# Fitting a minibinder to a Maritalea acetyltransferase domain

An arginine stands in a loop of our target, offering both a positive side chain and a backbone open to hydrogen bonds. The target is an N-acetyltransferase domain-containing protein from Maritalea, possibly just one domain of it, and the binder has 66 residues. All structures and binding effects here come from computation, not experiment.

Target: MKIIRATLEAFDEQLDQLIEILQHTVNNGAAVGFIAPLSAERATQFWQETIRPAVASGDRALFLALEEGRAVGTAQLILGMPDNQPHRGEVSKMMVHPDHRRKGIAHQLIARLEEEARAHDRWQITLDTRTGGGAEPFYHRMGYKVAGIIPNFGKNATDDAFHATTYMYKTLDERRCQQAG

Starting binder: VASVDRDFYSMLPYLDDEEARLLEQLFRSAARRGASEEETRELFERFMRVWATSDNLDALRALVRQ

In silico complex, binder last:
Amino acid sequence: MKIIRATLEAFDEQLDQLIEILQHTVNNGAAVGFIAPLSAERATQFWQETIRPAVASGDRALFLALEEGRAVGTAQLILGMPDNQPHRGEVSKMMVHPDHRRKGIAHQLIARLEEEARAHDRWQITLDTRTGGGAEPFYHRMGYKVAGIIPNFGKNATDDAFHATTYMYKTLDERRCQQAG
Amino acid sequence: VASVDRDFYSMLPYLDDEEARLLEQLFRSAARRGASEEETRELFERFMRVWATSDNLDALRALVRQ
């Protein structure tokens, strides 16, 4: 299994796998911005119309976990920040194919993403994740700290209830943040 | 009803195989003892706190043996 930062060529080669990952993630109830059931058409639209242009422009770095040349997990680093936030990056759309869980893939994806963030001089990394979901303790283990909780942040993918989100952050280079204060 | 099962499934992308087996053992042990859903959720949360704060599987193994 190998982690890469996707080129547009790799993106295009892996599009079918990315569609499948998003559909399964949403349809299993994960809070990634969609409501189940998610059609292949809507998933294709997200990847092709939203993510591909952002990858092309450099506003997002897309990471792929490849097993036997096929994408089985993905994550995104958002680099396109407001001009007053050149030190920030944001984690988005961390997803692992349900048949490839229990393999430590999320750990490898976030490690590669943080390496890329450092290479772009991004030392304040933020994210939000469903409160009480499995990602929250995972990001704690990866060194992220809780900034706060927003109740009723999103609608559940598979029912009509609402969930809170937990905002988290990790400072990759503490020496740089203390001098601004 | 199934809130603990959802929490377990939500962890699987983030665990390796050994960690997942330990969590399964924790749930099986709780079931054998007749633990309530609330007691099982507390055990799950304790497992997750140890996992989130420890690099060492021995801490998880010790928790599961209790």

That arginine is the target's R102. Every mutation is made in the binder, and each variant is compared with the reference, the best design so far.

## M to S at position 11, L to K at position 15

How would this pair change the interaction with the target?

Prediction: It would weaken it greatly. In the reference, M11 in the first helix rests on the target's G134 and P137, while the backbone of loop residue L15 hydrogen-bonds to the target's K103 and G104. The variant has no reliable placement. Lost nonpolar contact or a disturbed loop could be responsible.

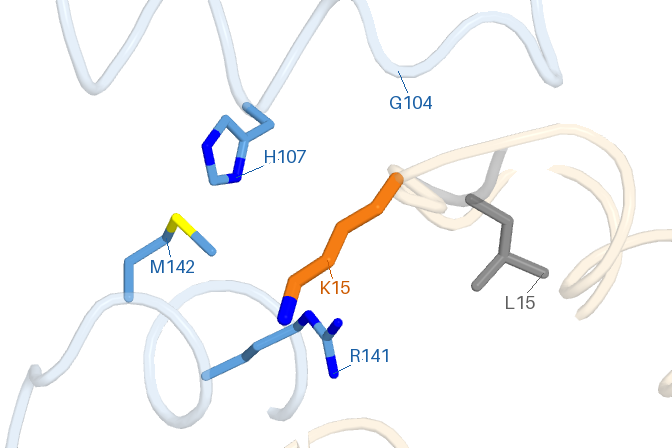
L to K at position 15, overlaid on the reference pose near G104 and R141, with the old side chain gray, the new one orange and target residues blue. Here and below, any dashes link polar atoms that lie close in one sampled model; some don't hold up in repeat predictions, and the text doesn't count them.

## S to Q at position 10, E to D at position 24

Would these mutations be a step backward?

Prediction: No, more like standing still. Either residue at position 10 only grazes the target's G134. The shorter D24, in the second helix, loses E24's salt bridge to the target's R102. New contacts from binder Y9 to target R101 and binder A52 to target H140 may compensate. We keep the reference.

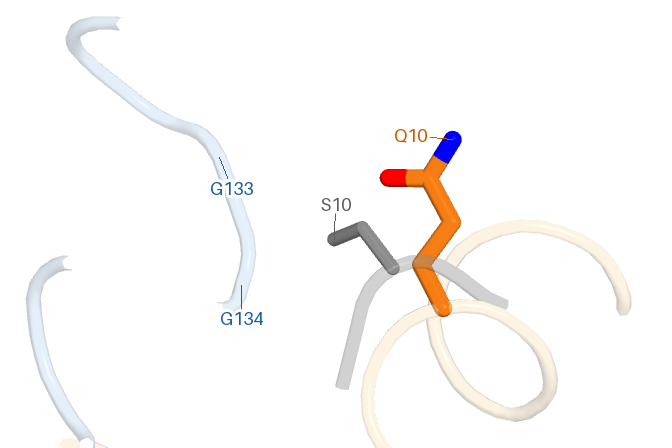
S to Q at position 10, beside the target's G133 and G134.

## L to D at position 12, E to S at position 24

Consider this pair. Does it raise, lower, or preserve binding?

Prediction: Lowers it sharply. L12 normally lies against the target's R101 and R102, bonding backbone to backbone with R102. The variant finds no dependable pose. Since the E24 salt bridge has already been lost without harm, suspicion falls on replacing greasy leucine with charged aspartate.

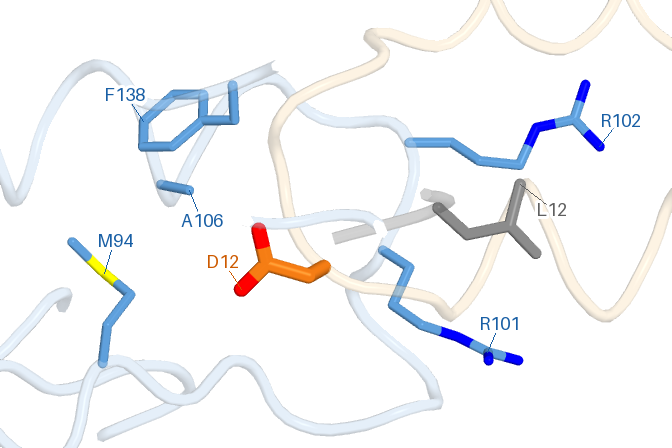
L to D at position 12, overlaid on the reference pose near the target's R101 and R102.

## L to Q at position 12, Y to L at 14, D to Q at 17, E to Y at 19

How would these mutations change engagement with the target?

Prediction: They weaken it severely, leaving the binder's position uncertain. Besides altering L12, they remove the Y14 ring from the target's A106, G134, A135 and F138. They also neutralize D17 and E19, second-helix acids that pair with the target's R102 and R141, respectively. We cannot single out a cause.

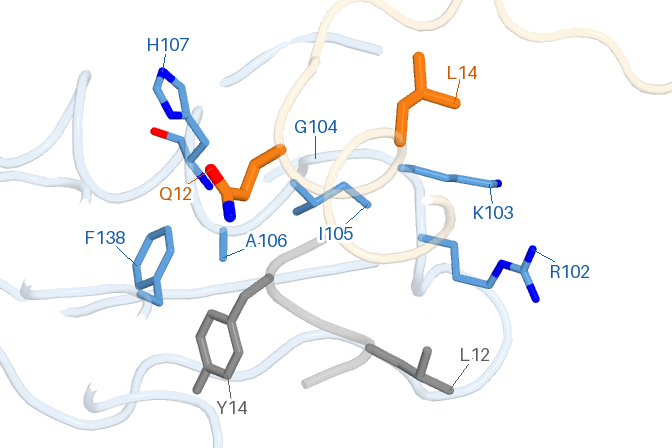
Y to L at position 14 and L to Q at position 12, overlaid on the reference pose near the target's R102, A106 and F138.

## E to K at positions 19 and 24

Hypothetically, would these charge reversals make the binder worse or better?

Prediction: Much worse. E19 and E24 form salt bridges with the target's R141 and R102, and no convincing pose survives their replacement. Repulsion between lysine and arginine is plausible at either site.

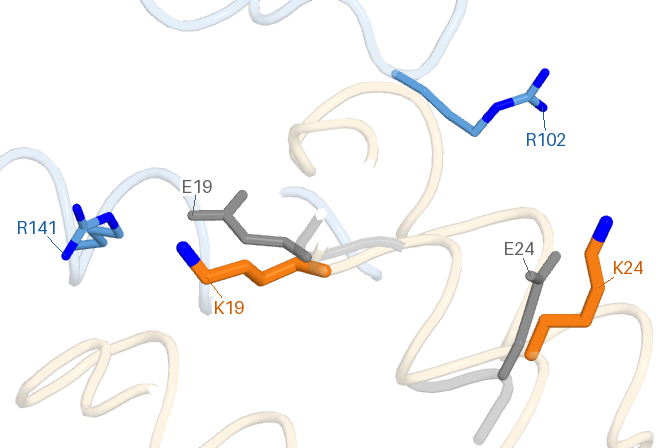
E to K at positions 19 and 24, with the target's R102 and R141.

## Y to A at position 14, E to D at position 24

How would this combination change the interaction?

Prediction: It would weaken it drastically, with no settled pose. D24 is tolerated in an earlier variant, which points toward position 14. Alanine's methyl group probably leaves empty the space that tyrosine fills between the target's A106 and F138.

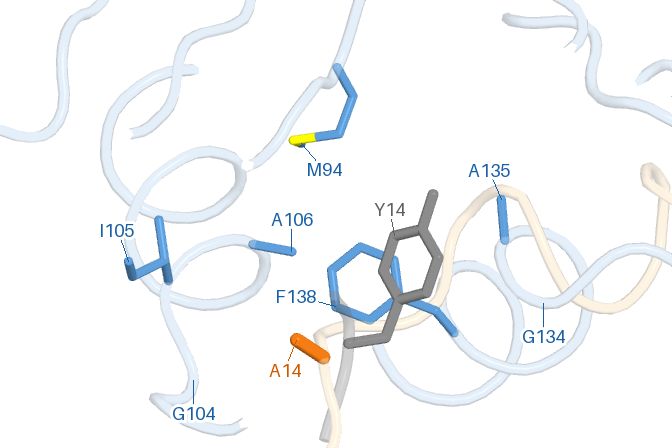
Y to A at position 14, overlaid on the reference pose near the target's A106 and F138.

## L to F at position 12, L to P at 15, E to F at 24, A to E at 52

Would this set be a step backward?

Prediction: Yes, binding worsens greatly, and the binder cannot be placed reliably. Proline lacks the backbone NH that L15 can offer the target's loop. Phenylalanines replace both L12 and E24 beside the target's R102, and a charge replaces third-helix A52 against the target's P137. Any of these might contribute.

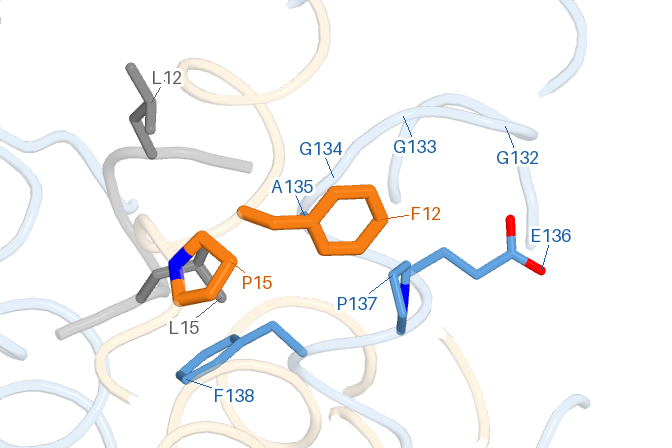
L to F at position 12 and L to P at position 15, overlaid on the reference pose near the target's G134, P137 and F138.

## D to E at position 16, E to K at position 19

Consider these mutations. Do they raise, lower, or preserve binding?

Prediction: They lower it steeply, and no clear pose emerges. Loop residue D16 only brushes the target's R102, K103 and G104, and glutamate keeps its charge. The likelier cause is K19, which puts a positive charge where the target's R141 had an acidic partner.

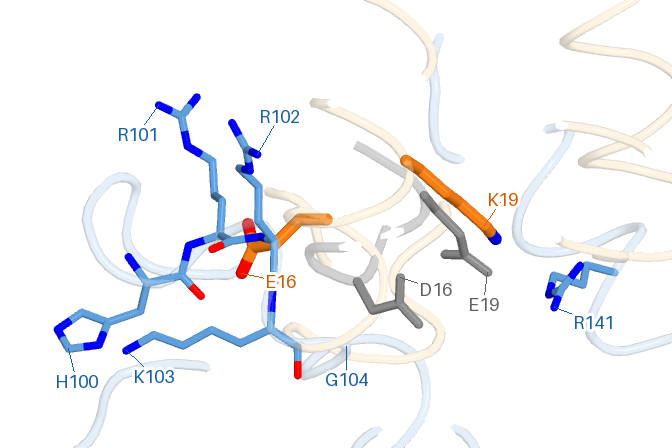
D to E at position 16 and E to K at position 19, overlaid on the reference pose near the target's R102 and R141.

## Y to L at position 14

How would this mutation alone change engagement?

Prediction: It weakens engagement severely. The binder loses its defined pose, and this time the cause is isolated. Leucine is hydrophobic, but apparently cannot match tyrosine's long, flat ring against the target's A106, G134, A135 and F138.

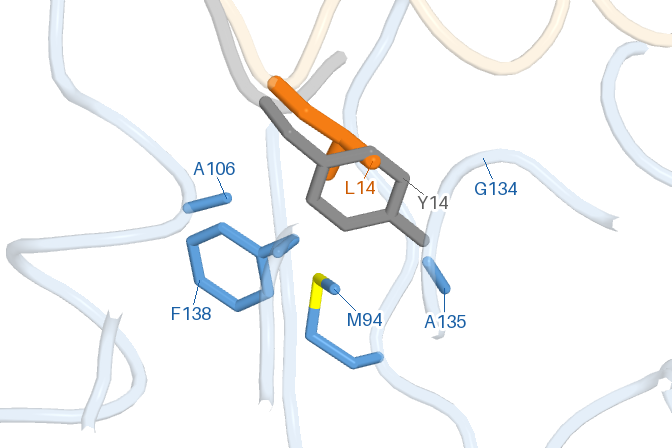
Y to L at position 14, among the target's M94, A106, A135 and F138.

## Y to H at position 14

Hypothetically, would histidine here be worse or better?

Prediction: Far worse, again without a trustworthy pose. Histidine is aromatic, but smaller and more polar than tyrosine. This pocket seems to need tyrosine's size and shape, perhaps also its hydroxyl.

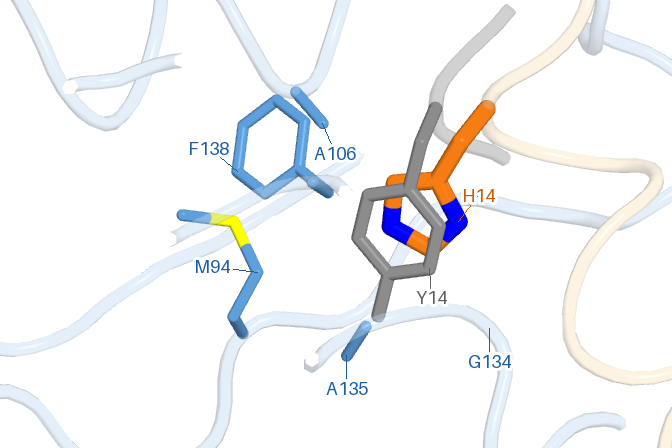
Y to H at position 14, among the target's M94, A106, A135 and F138.

## E to K at position 24

How would this reversal alone change the interaction?

Prediction: It likely wouldn't change it. K24 makes no lasting target contact, and the binder's L12 loses its hold on the target's R102, as does M11 on P137. Binder R6 gains a salt bridge to target D159, though it also nears the like-charged R130. The reference stays, and the earlier double reversal now looks mainly due to position 19.

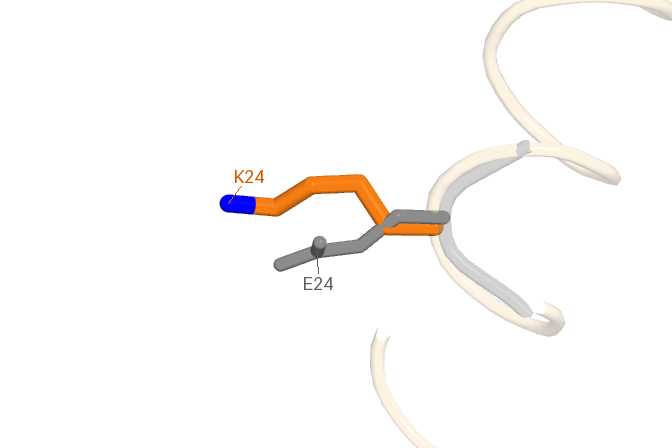
E to K at position 24, with the old binder overlaid on the new pose and no target residue close enough to draw.

## M to F at position 11, P to A at position 13

Would this pair be a step backward?

Prediction: No, a step forward, and it becomes the reference. F11 covers the target's G134 and P137 as methionine did, and A13 keeps proline's contacts with the target's V96 and R101. The binder's Y9 gains packing and a backbone hydrogen bond with R101. A flat ring may suit the glycine-proline surface, or alanine may relax the first helix; we cannot separate them.

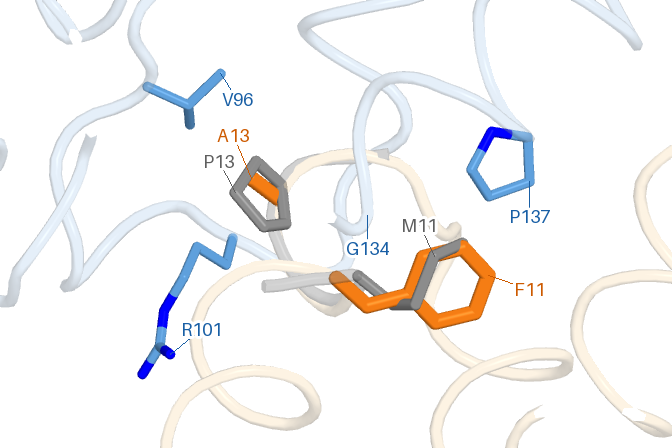
M to F at position 11 and P to A at position 13, with the target's V96, R101, G134 and P137.

## R to Q at position 6

Consider this mutation. Does it raise, lower, or preserve binding?

Prediction: Preserves it. R6, early in the first helix, skims the target's N28, T158 and D159. Q6 hydrogen-bonds to the backbone of N28, but an exposed bond may gain little over bonding to water. We keep R6.

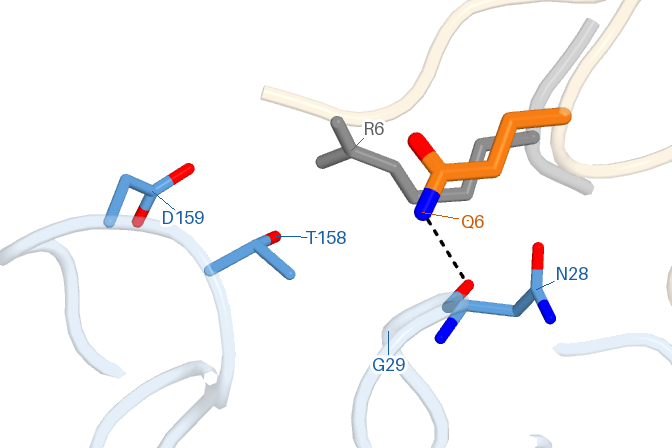
R to Q at position 6, near the target's N28, T158 and D159.

## W to E at position 51

How would this substitution change engagement?

Prediction: It weakens engagement dramatically. From the third helix, W51 lies across the target's P137, F138 and R141, with a backbone hydrogen bond to R141. Glutamate could in principle pair with that arginine, yet no credible pose remains. The broad ring is probably what this patch needs.

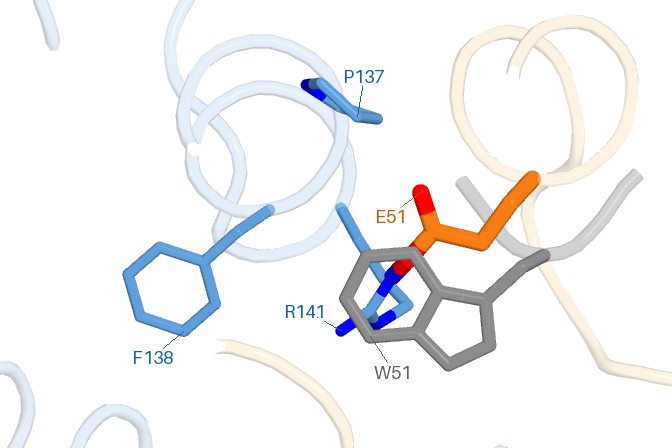
W to E at position 51, facing the target's P137, F138 and R141.

## M to K at position 48

Hypothetically, would lysine here be worse or better?

Prediction: Better, so this is the new reference. Both residues reach from the third helix to the target's P137, so the contacts do not explain the gain. Lysine's carbon chain may preserve the packing while its charged tip faces water.

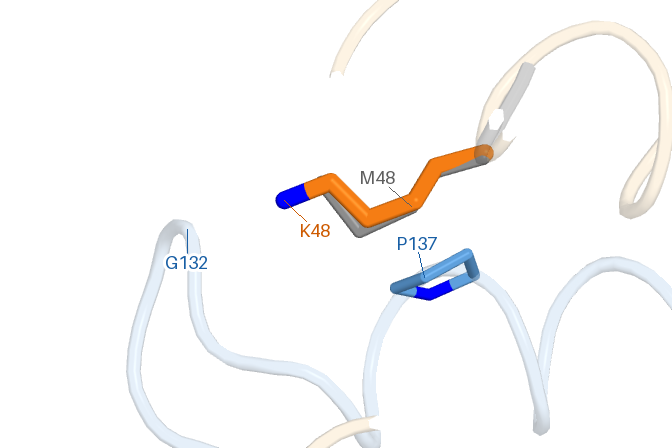
M to K at position 48, near the target's G132 and P137.

## V to I at position 4, Y to D at 9, S to N at 10, D to E at 55

How would these mutations change the interaction?

Prediction: They would strengthen it, and we carry them all forward. N10 hydrogen-bonds to the target's R101 and the backbone of its N28, where serine only grazed G134. D9 keeps the backbone bond to R101 but gives up tyrosine's packing on the target's P98 and R101; binder A13 also leaves R101. Positions 4 and 55 make no steady contact before or after. The new polar bonds may explain the gain, but no mutation is isolated.

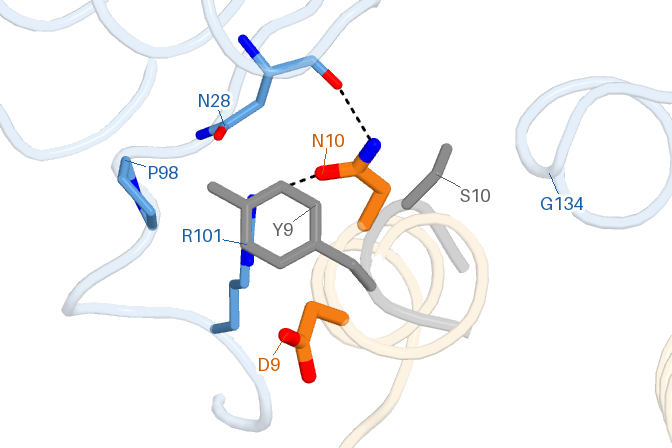
Y to D at position 9 and S to N at position 10, with the target's N28, P98, R101 and G134.

## What this target asks of a binder

The best design carries I4, D9, N10, F11, A13, K48 and E55. It is predicted to bind far better than the start, with a confidently modelled interface.

Final binder: VASIDRDFDNFLAYLDDEEARLLEQLFRSAARRGASEEETRELFERFKRVWATSENLDALRALVRQ

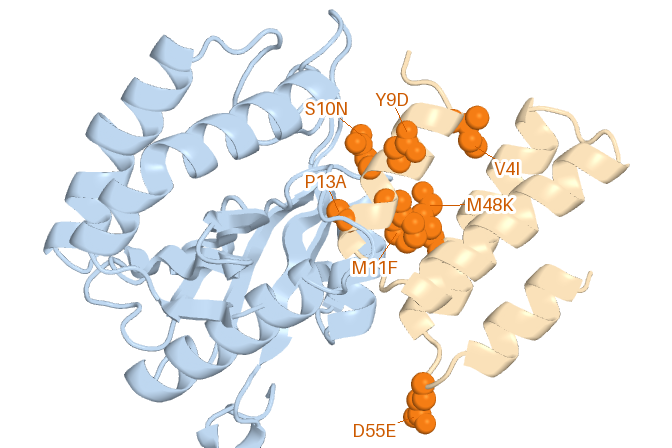
The final complex, with the target pale blue, the binder pale orange and side chains that differ from the start as orange spheres.

The predictions most clearly favor keeping the binder's large aromatics: Y14 among the target's M94, A106, G134, A135 and F138, and W51 across its P137, F138 and R141. With less certainty, they favor leucines at positions 12 and 15, whose backbones bond to the target's loop from R102 to G104, and acids at 17 and 19 facing its R102 and R141.

Around that core, they favor lysine at 48 and, as parts of combinations, phenylalanine at 11, alanine at 13 and asparagine at 10. Positions 6 and 24 tolerate some change. They argue against shrinking Y14, replacing W51 with an acid and, probably, placing a positive charge at 19.